# Side-chain replacements in a minibinder against a bacterial transcriptional repressor

The target was a bacterial transcriptional repressor.

Target sequence: MTGSDVRFDQLIAALKEHGFRLTPQRVELVRLIAASEGHPSASQLYTKITLKFPTMSLATVYKTLTLLKEMNQVLEIGLHDDNHYDGNRPEPHPHLICIKCNKIMDGEVSLDPAALRRVEQATGYKILRPQISLYGLCMDHKGES

Starting binder sequence: MTKEEFDALYKSLTETNNRMIRRVIAMGLDGKDMIAALQILDDIHEGIEEMKADFEQWMKENQ

The predicted pose of the binder on its target:
């Protein structure tokens, strides 16, 4: 059983627990979300799913992503008009974002739990979802300024 | 109506609906309101697909 198979089962279980009806189209969309190795946009997921299910609506893609985000099963990565999603690692973790091509990769920087506790102590907040986005230039664009 | 004319109409309607979906997304509604708004647009999509099914049945019966 691969890591994407485990994520697929987890996403399916979460949707079932919330009464979401699982049609063959929706199951395949969830499979694409779980199997993605990059950070696909909703538009990229829509393009892929319509190859198999041509009548799949863009609205259903966004509804599924919104539901999964509300259940903390995917991480939404904010980009202007085309948010990207991480269905493999729904827990907050750092992302590196190229401002030229919107390529996203996972960051190697760890969120230090002691630093989070210091922020909670100083502000009185309870931090539920720490998230770090680092905007820069990828290998293909690092010579551009 | 020819098949080519219908195909152009269908493409125009689906592209328009997709454009509206993207505008709704850009509004940044909270989760429940976003899902409700997207459901309205999904209902419109279903209407467009019903039109396509009706046209395809008409073509079959008149071919």
């Amino acid at each position: 059983m691969t890591g994407s198979d485990v994520r697929f089962d987890q996403l399916i279980a979460a949707l079932k627990e919330h009464g979401f009806r699982l049609t063959p189209q929706r199951v395949e969309l969830v499979r694409l979300i779980a199997a993605s190795e990059g950070h696909p946009s909703a538009s990229q997921l829509y393009t892929k799913i319509t190859l198999k299910f041509p009548t799949m609506s863009l609205a259903t893609v966004y509804k599924t992503l919104t539901l999964l985000k509300e259940m903390n099963q995917v991480l939404e990565i904010g980009l202007h008009d085309d948010n990207h999603y991480d269905g493999n690692r729904p827990e907050p973790h750092p992302h590196l974002i190229c401002i030229k091509c919107n390529k996203i990769m996972d960051g190697e920087v760890s969120l230090d739990p002691a630093a989070l506790r210091r922020v909670e102590q100083a502000t009185g907040y309870k931090i539920l979802r720490p998230q770090i986005s680092l905007y820069g230039l990828c290998m293909d664009h690092k010579g551009e300024s | 109506m020819t098949k080519e004319e219908f195909d152009a109409l269908y493409k125009s309607l689906t592209e328009t609906n997709n454009r509206m979906i993207r505008r709704v997304i850009a509004m940044g509604l909270d989760g429940k309101d976003m899902i409700a708004a997207l459901q309205i647009l999904d209902d419109i999509h279903e209407g467009i697909e019903e039109m396509k099914a009706d046209f395809e049945q008409w073509m079959k019966e008149n071919q």

All structures and changes in binding described here came from computation, and none was measured.

## Trial 1: H45M

H45M, in the binder's second helix, was predicted to destabilize the complex greatly. The histidine had hydrogen-bonded to the backbone of target T55 and rested against S57 in the same loop. The methionine variant could not be placed reliably, so the loss of that polar bond was only a plausible cause. The starting design remained the incumbent.

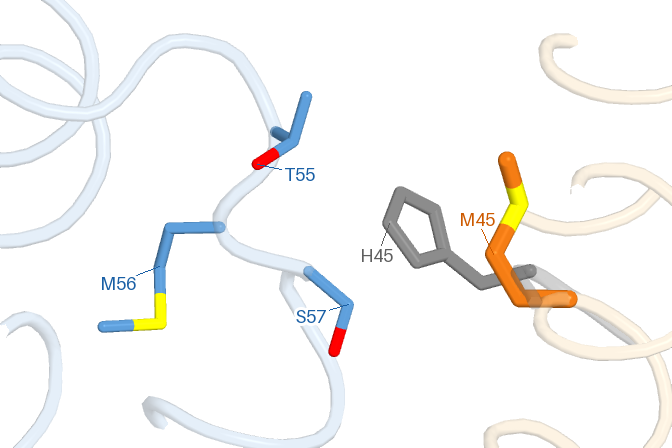
H45M beside target T55, M56 and S57, with the old side chain in gray, the new one in orange and target residues in blue. In every panel, a dashed line is a polar contact in that particular model; the text counts only contacts that most of the models share.

## Trial 2: Q39Y

With Q39Y, also in helix 2, predicted binding was much weaker. The glutamine had formed a hydrogen bond to target K63, whereas the tyrosine variant had no dependable bound arrangement. A large, rigid ring may have fitted poorly where a flexible amide had reached the lysine.

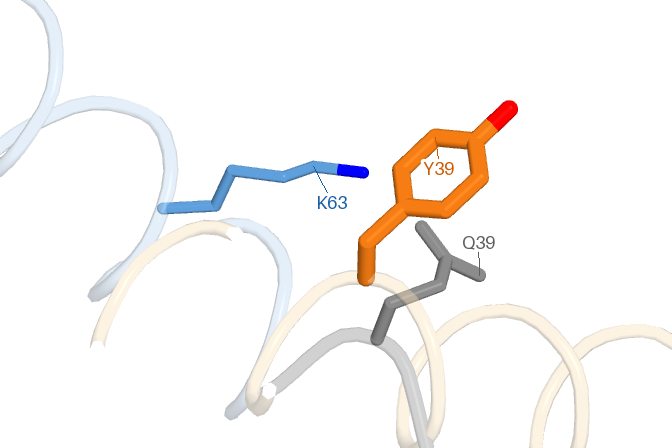
Binder replacement Q39Y with target K63.

## Trial 3: I21E

Introducing I21E into helix 1 sharply weakened predicted binding. The isoleucine had lain against a largely nonpolar patch formed by target L58, A59 and Y62. The glutamate's contacts were uncertain, but burying a carboxylate there would probably cost hydration with little in return.

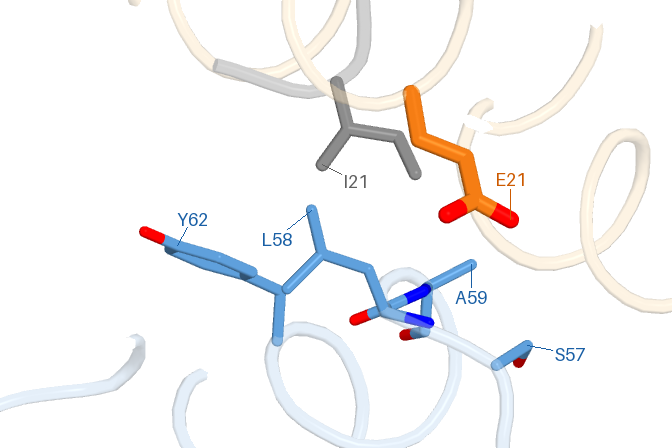
Binder replacement I21E with target S57, L58, A59 and Y62.

## Trial 4: H45Q

H45Q was predicted to destabilize the complex. Glutamine can donate a hydrogen bond, which might explain why it fared less badly than methionine. However, the model was too uncertain to show whether it kept the histidine's contacts with target T55 and S57.

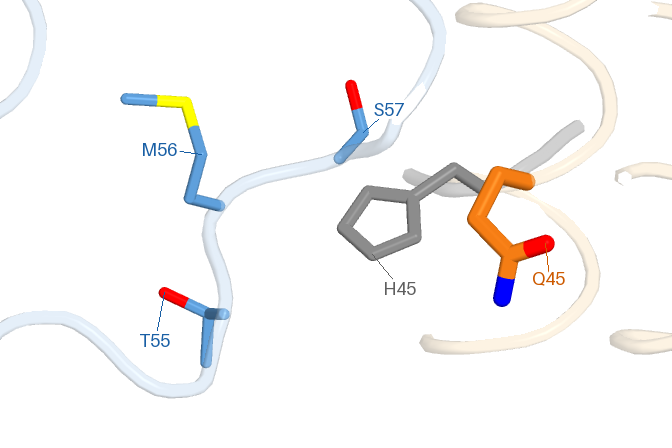
Binder replacement H45Q with target T55, M56 and S57.

## Trial 5: D42P

Predicted binding fell steeply with D42P in helix 2. The aspartate had hydrogen-bonded to target S57 and T60, touched A59 and formed a salt bridge with K63. No trustworthy placement emerged for the variant. Proline removes the charge and tends to disrupt a helix, and either effect could have contributed.

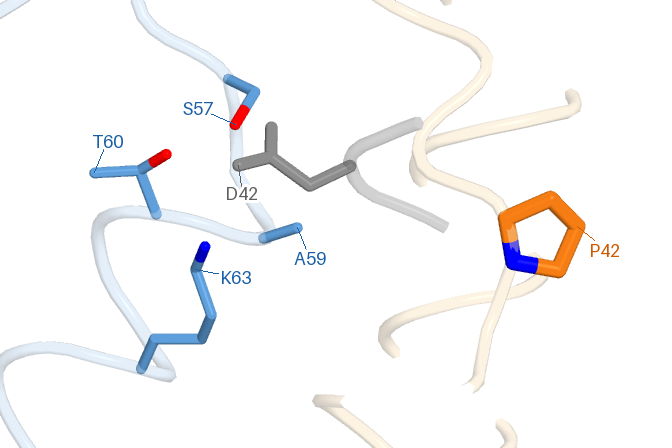
The D42P variant laid onto the earlier design's pose, with target S57, A59, T60 and K63.

## Trial 6: L38I

L38I, in helix 2, gave weaker predicted binding, leaving the starting design as the incumbent. The leucine had nestled against target Y62 and K63, while the variant's position on the target was unresolved. Isoleucine is the same size but branches nearer the backbone, which suggested that shape mattered here.

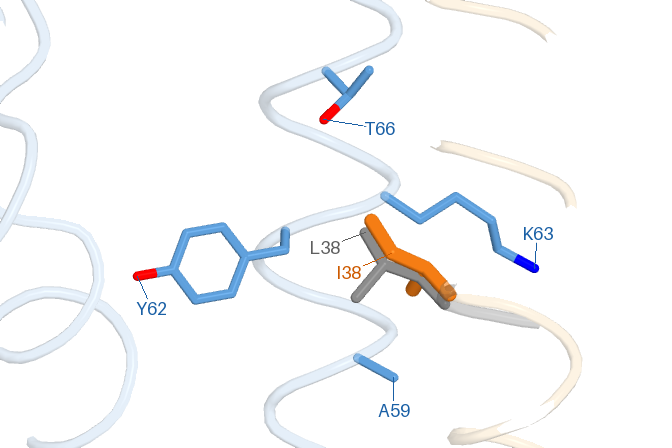
Binder replacement L38I with target A59, Y62, K63 and T66.

## Trial 7: D42E

D42E was predicted to stabilize the complex, and this variant became the incumbent. The glutamate kept the salt bridge to target K63 and the hydrogen bond to T60, gave up S57 and A59, and added a salt bridge to target R26. Binder L38 also gained contact with target A59. The extra methylene probably let the carboxylate reach the arginine without leaving the lysine.

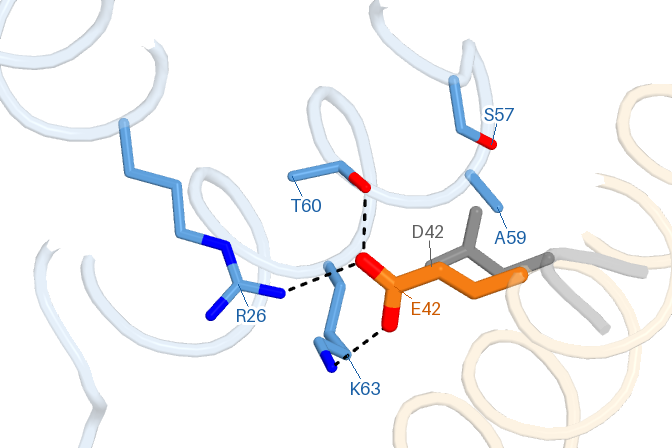
Binder replacement D42E with target R26, S57, A59, T60 and K63.

## Trial 8: H45T

On the D42E background, H45T made predicted binding much weaker and was dropped. The threonine still touched target S57 and even hydrogen-bonded to it, but the bond to the backbone of target T55 disappeared. Together with the methionine and glutamine results, this suggested that the loop favored histidine's particular combination of reach, shape and hydrogen bonding.

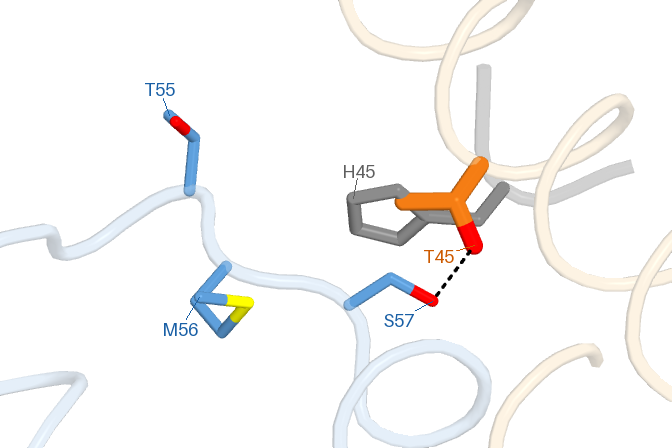
Binder replacement H45T with target T55, M56 and S57.

## Trial 9: I21V

Predicted binding was stronger with I21V, making I21V/D42E the incumbent. Valine met target L58, A59 and Y62 just as isoleucine had, while binder L38 lost its contact with target A59. These contacts did not explain the gain, although a smaller nonpolar side chain may have sat more comfortably in the patch.

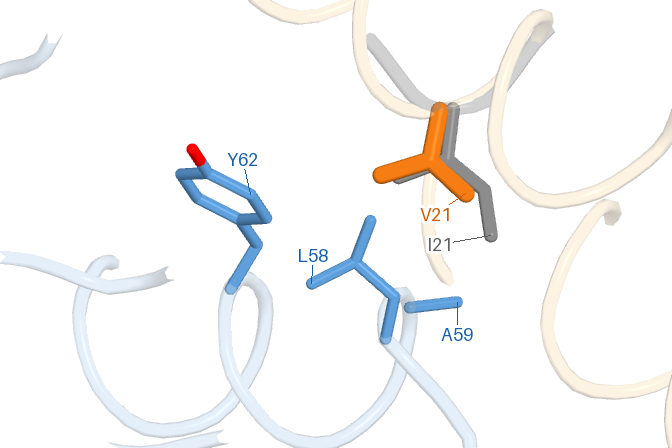
Binder replacement I21V with target L58, A59 and Y62.

## Trial 10: V21D

V21D was predicted to destabilize the complex, so valine stayed. The aspartate touched target A59 and hydrogen-bonded to its backbone, but no longer reached L58 or Y62. Nearby, target L58 lost binder N18 and gained binder I25, and binder L38 returned to target A59. As with glutamate at this position, the likely problem was a charge against a nonpolar surface, which the new bond apparently could not offset.

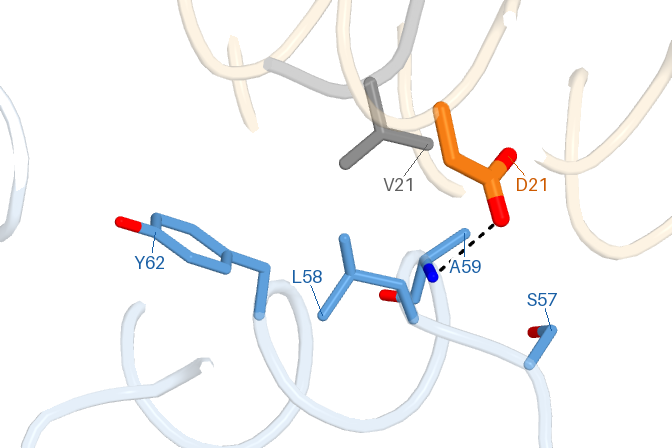
Binder replacement V21D with target S57, L58, A59 and Y62.

## Trial 11: L38E

L38E left predicted binding far weaker than the incumbent's. Like leucine, the glutamate lay against target Y62 and K63, and it added a hydrogen bond to target T66. It formed no salt bridge with the neighboring lysine, however, and the cost of partly burying its charge probably outweighed the added bond.

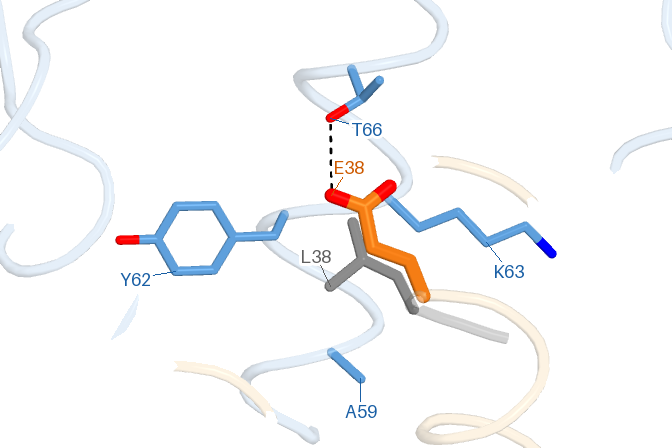
Binder replacement L38E with target A59, Y62, K63 and T66.

## Trial 12: E49N

E49N, farther along helix 2, strengthened predicted binding, and I21V/D42E/E49N became the incumbent. The glutamate had simply leaned on target T55. Asparagine kept that contact and hydrogen-bonded to the T55 backbone, while binder K52 also came to rest against this threonine. The shorter, neutral amide seemed better matched to the loop, perhaps because it can donate hydrogen bonds as well as accept them.

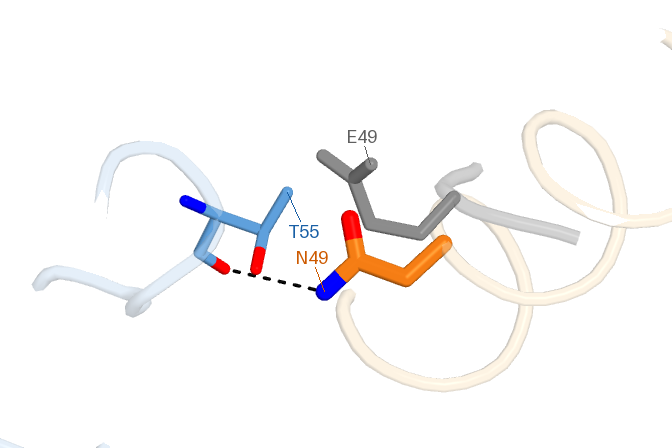
Binder replacement E49N with target T55.

## Trial 13: R22Y

R22Y, in helix 1, left predicted binding about the same and was not carried forward. The arginine had touched target L58, and the tyrosine reached both L58 and Y62. Either side chain could apparently offer the leucine enough nonpolar surface, and the added aromatic contact brought no evident benefit.

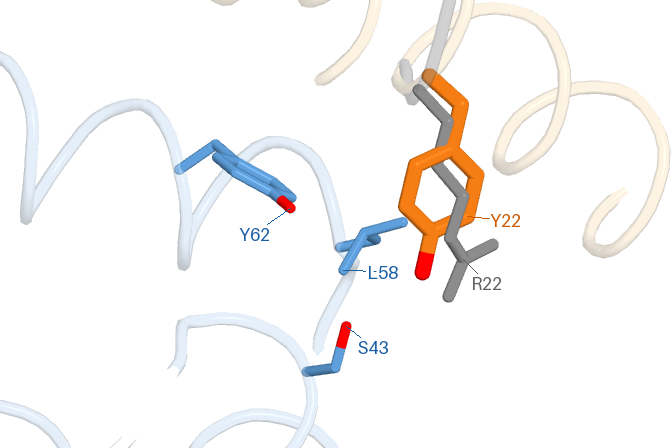
Binder replacement R22Y with target S43, L58 and Y62.

## Trial 14: E50K

The charge reversal E50K in helix 2 was predicted to leave the stability of the complex essentially unchanged, and the incumbent stood. Neither side chain made a persistent contact with the target, which probably accounted for the tolerance.

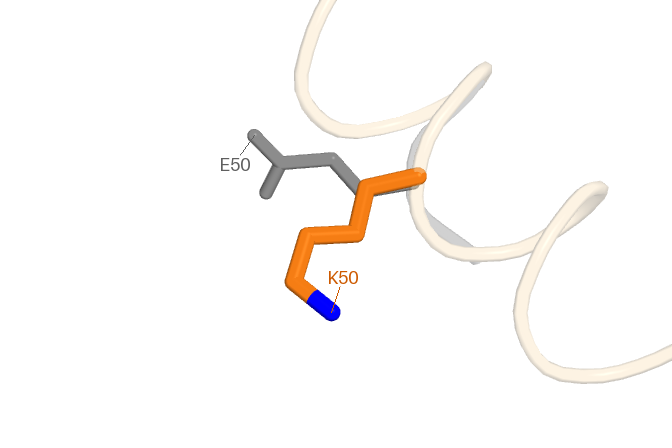
Binder replacement E50K, with no target residue close enough to be drawn.

## Trial 15: I25W

With I25W in helix 1, predicted binding was comparable to the incumbent's, and isoleucine was retained. Both side chains rested on target Y62. The site appeared to have room for a large ring, but the added bulk found no further steady partner.

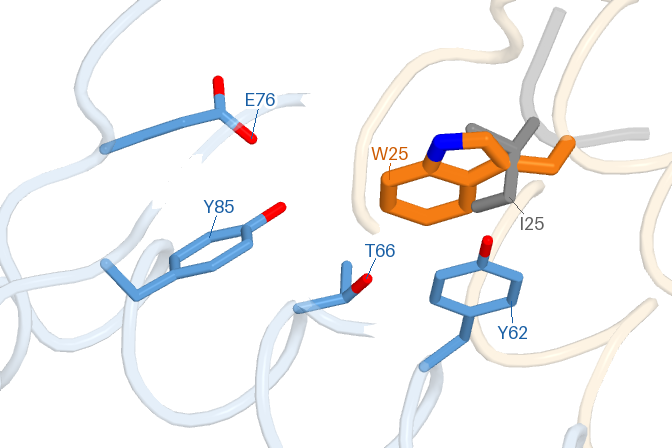
Binder replacement I25W with target Y62, T66, E76 and Y85.

## Trial 16: Q39K

Q39K made no appreciable difference to predicted binding and was not kept. The glutamine's hydrogen bond to target K63 gave way to only a glancing contact. That bond therefore seemed dispensable, at least in this incumbent, and the earlier tyrosine result more likely reflected the ring's bulk or rigidity.

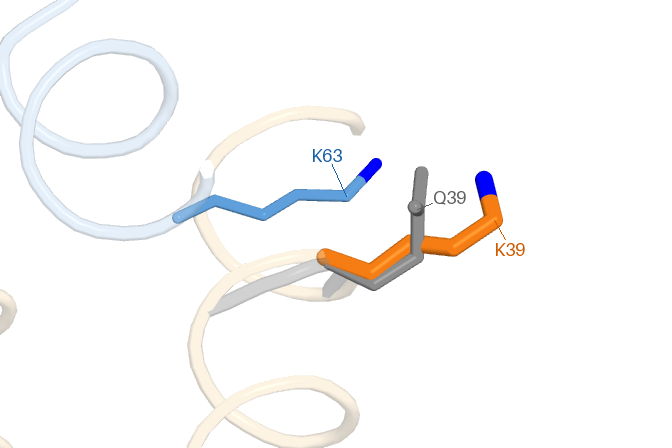
Binder replacement Q39K with target K63.

## Trial 17: I35V

I35V, in helix 2, was roughly neutral for predicted binding, so the incumbent was unchanged. Valine preserved the isoleucine's contacts with target T66 and L67, suggesting that the extra carbon had contributed little.

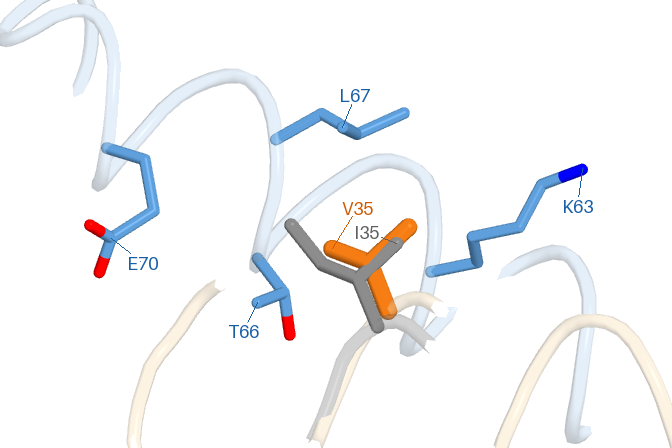
Binder replacement I35V with target K63, T66, L67 and E70.

## The final design: I21V/D42E/E49N

The best design overall carried I21V/D42E/E49N. Its predicted binding was much stronger than that of the starting design, and its interface was modelled with confidence.

Final binder sequence: MTKEEFDALYKSLTETNNRMVRRVIAMGLDGKDMIAALQILEDIHEGINEMKADFEQWMKENQ

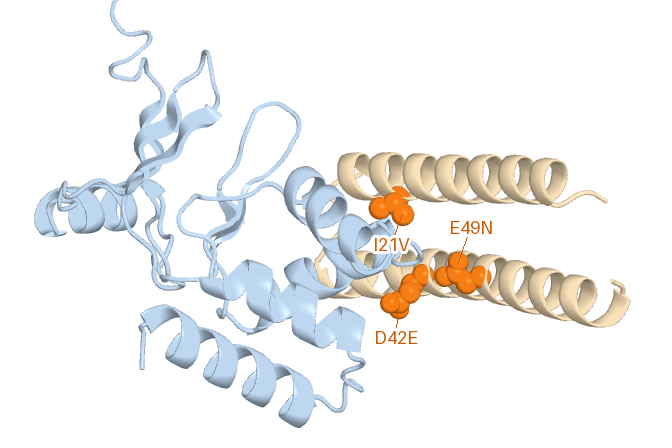
The whole final complex, with the target in pale blue, the binder in pale orange and the side chains that differ from the start as orange spheres.

## What the predictions favored

Against the target helix bearing L58, A59, Y62, T66 and L67, the predictions favored nonpolar side chains of suitable shape. Valine did best at binder position 21, and leucine outperformed both isoleucine and glutamate at 38. Binder R22, I25, M34 and I35 extended this surface, with tyrosine tolerated at 22, tryptophan at 25 and valine at 35.

At the polar part of the interface, the preferred residue at binder position 42 was glutamate, an acid long enough to bridge target R26 and K63 while bonding to T60. The backbone of target T55 was best served by histidine at binder position 45 and asparagine at 49, with binder K52 alongside. In the final model, binder E46 also paired with target R26 and binder N18 hydrogen-bonded to target Y46, though neither position was varied.

The predictions argued against acidic residues at binder positions 21 and 38, proline at 42, tyrosine at 39, and every replacement tried for H45. Lysine was tolerated at 39 and 50. An added hydrogen bond was not enough by itself: the one gained at 49 accompanied stronger predicted binding, whereas those that came with a charge on the nonpolar patch, or with loss of the histidine's backbone bond, did not.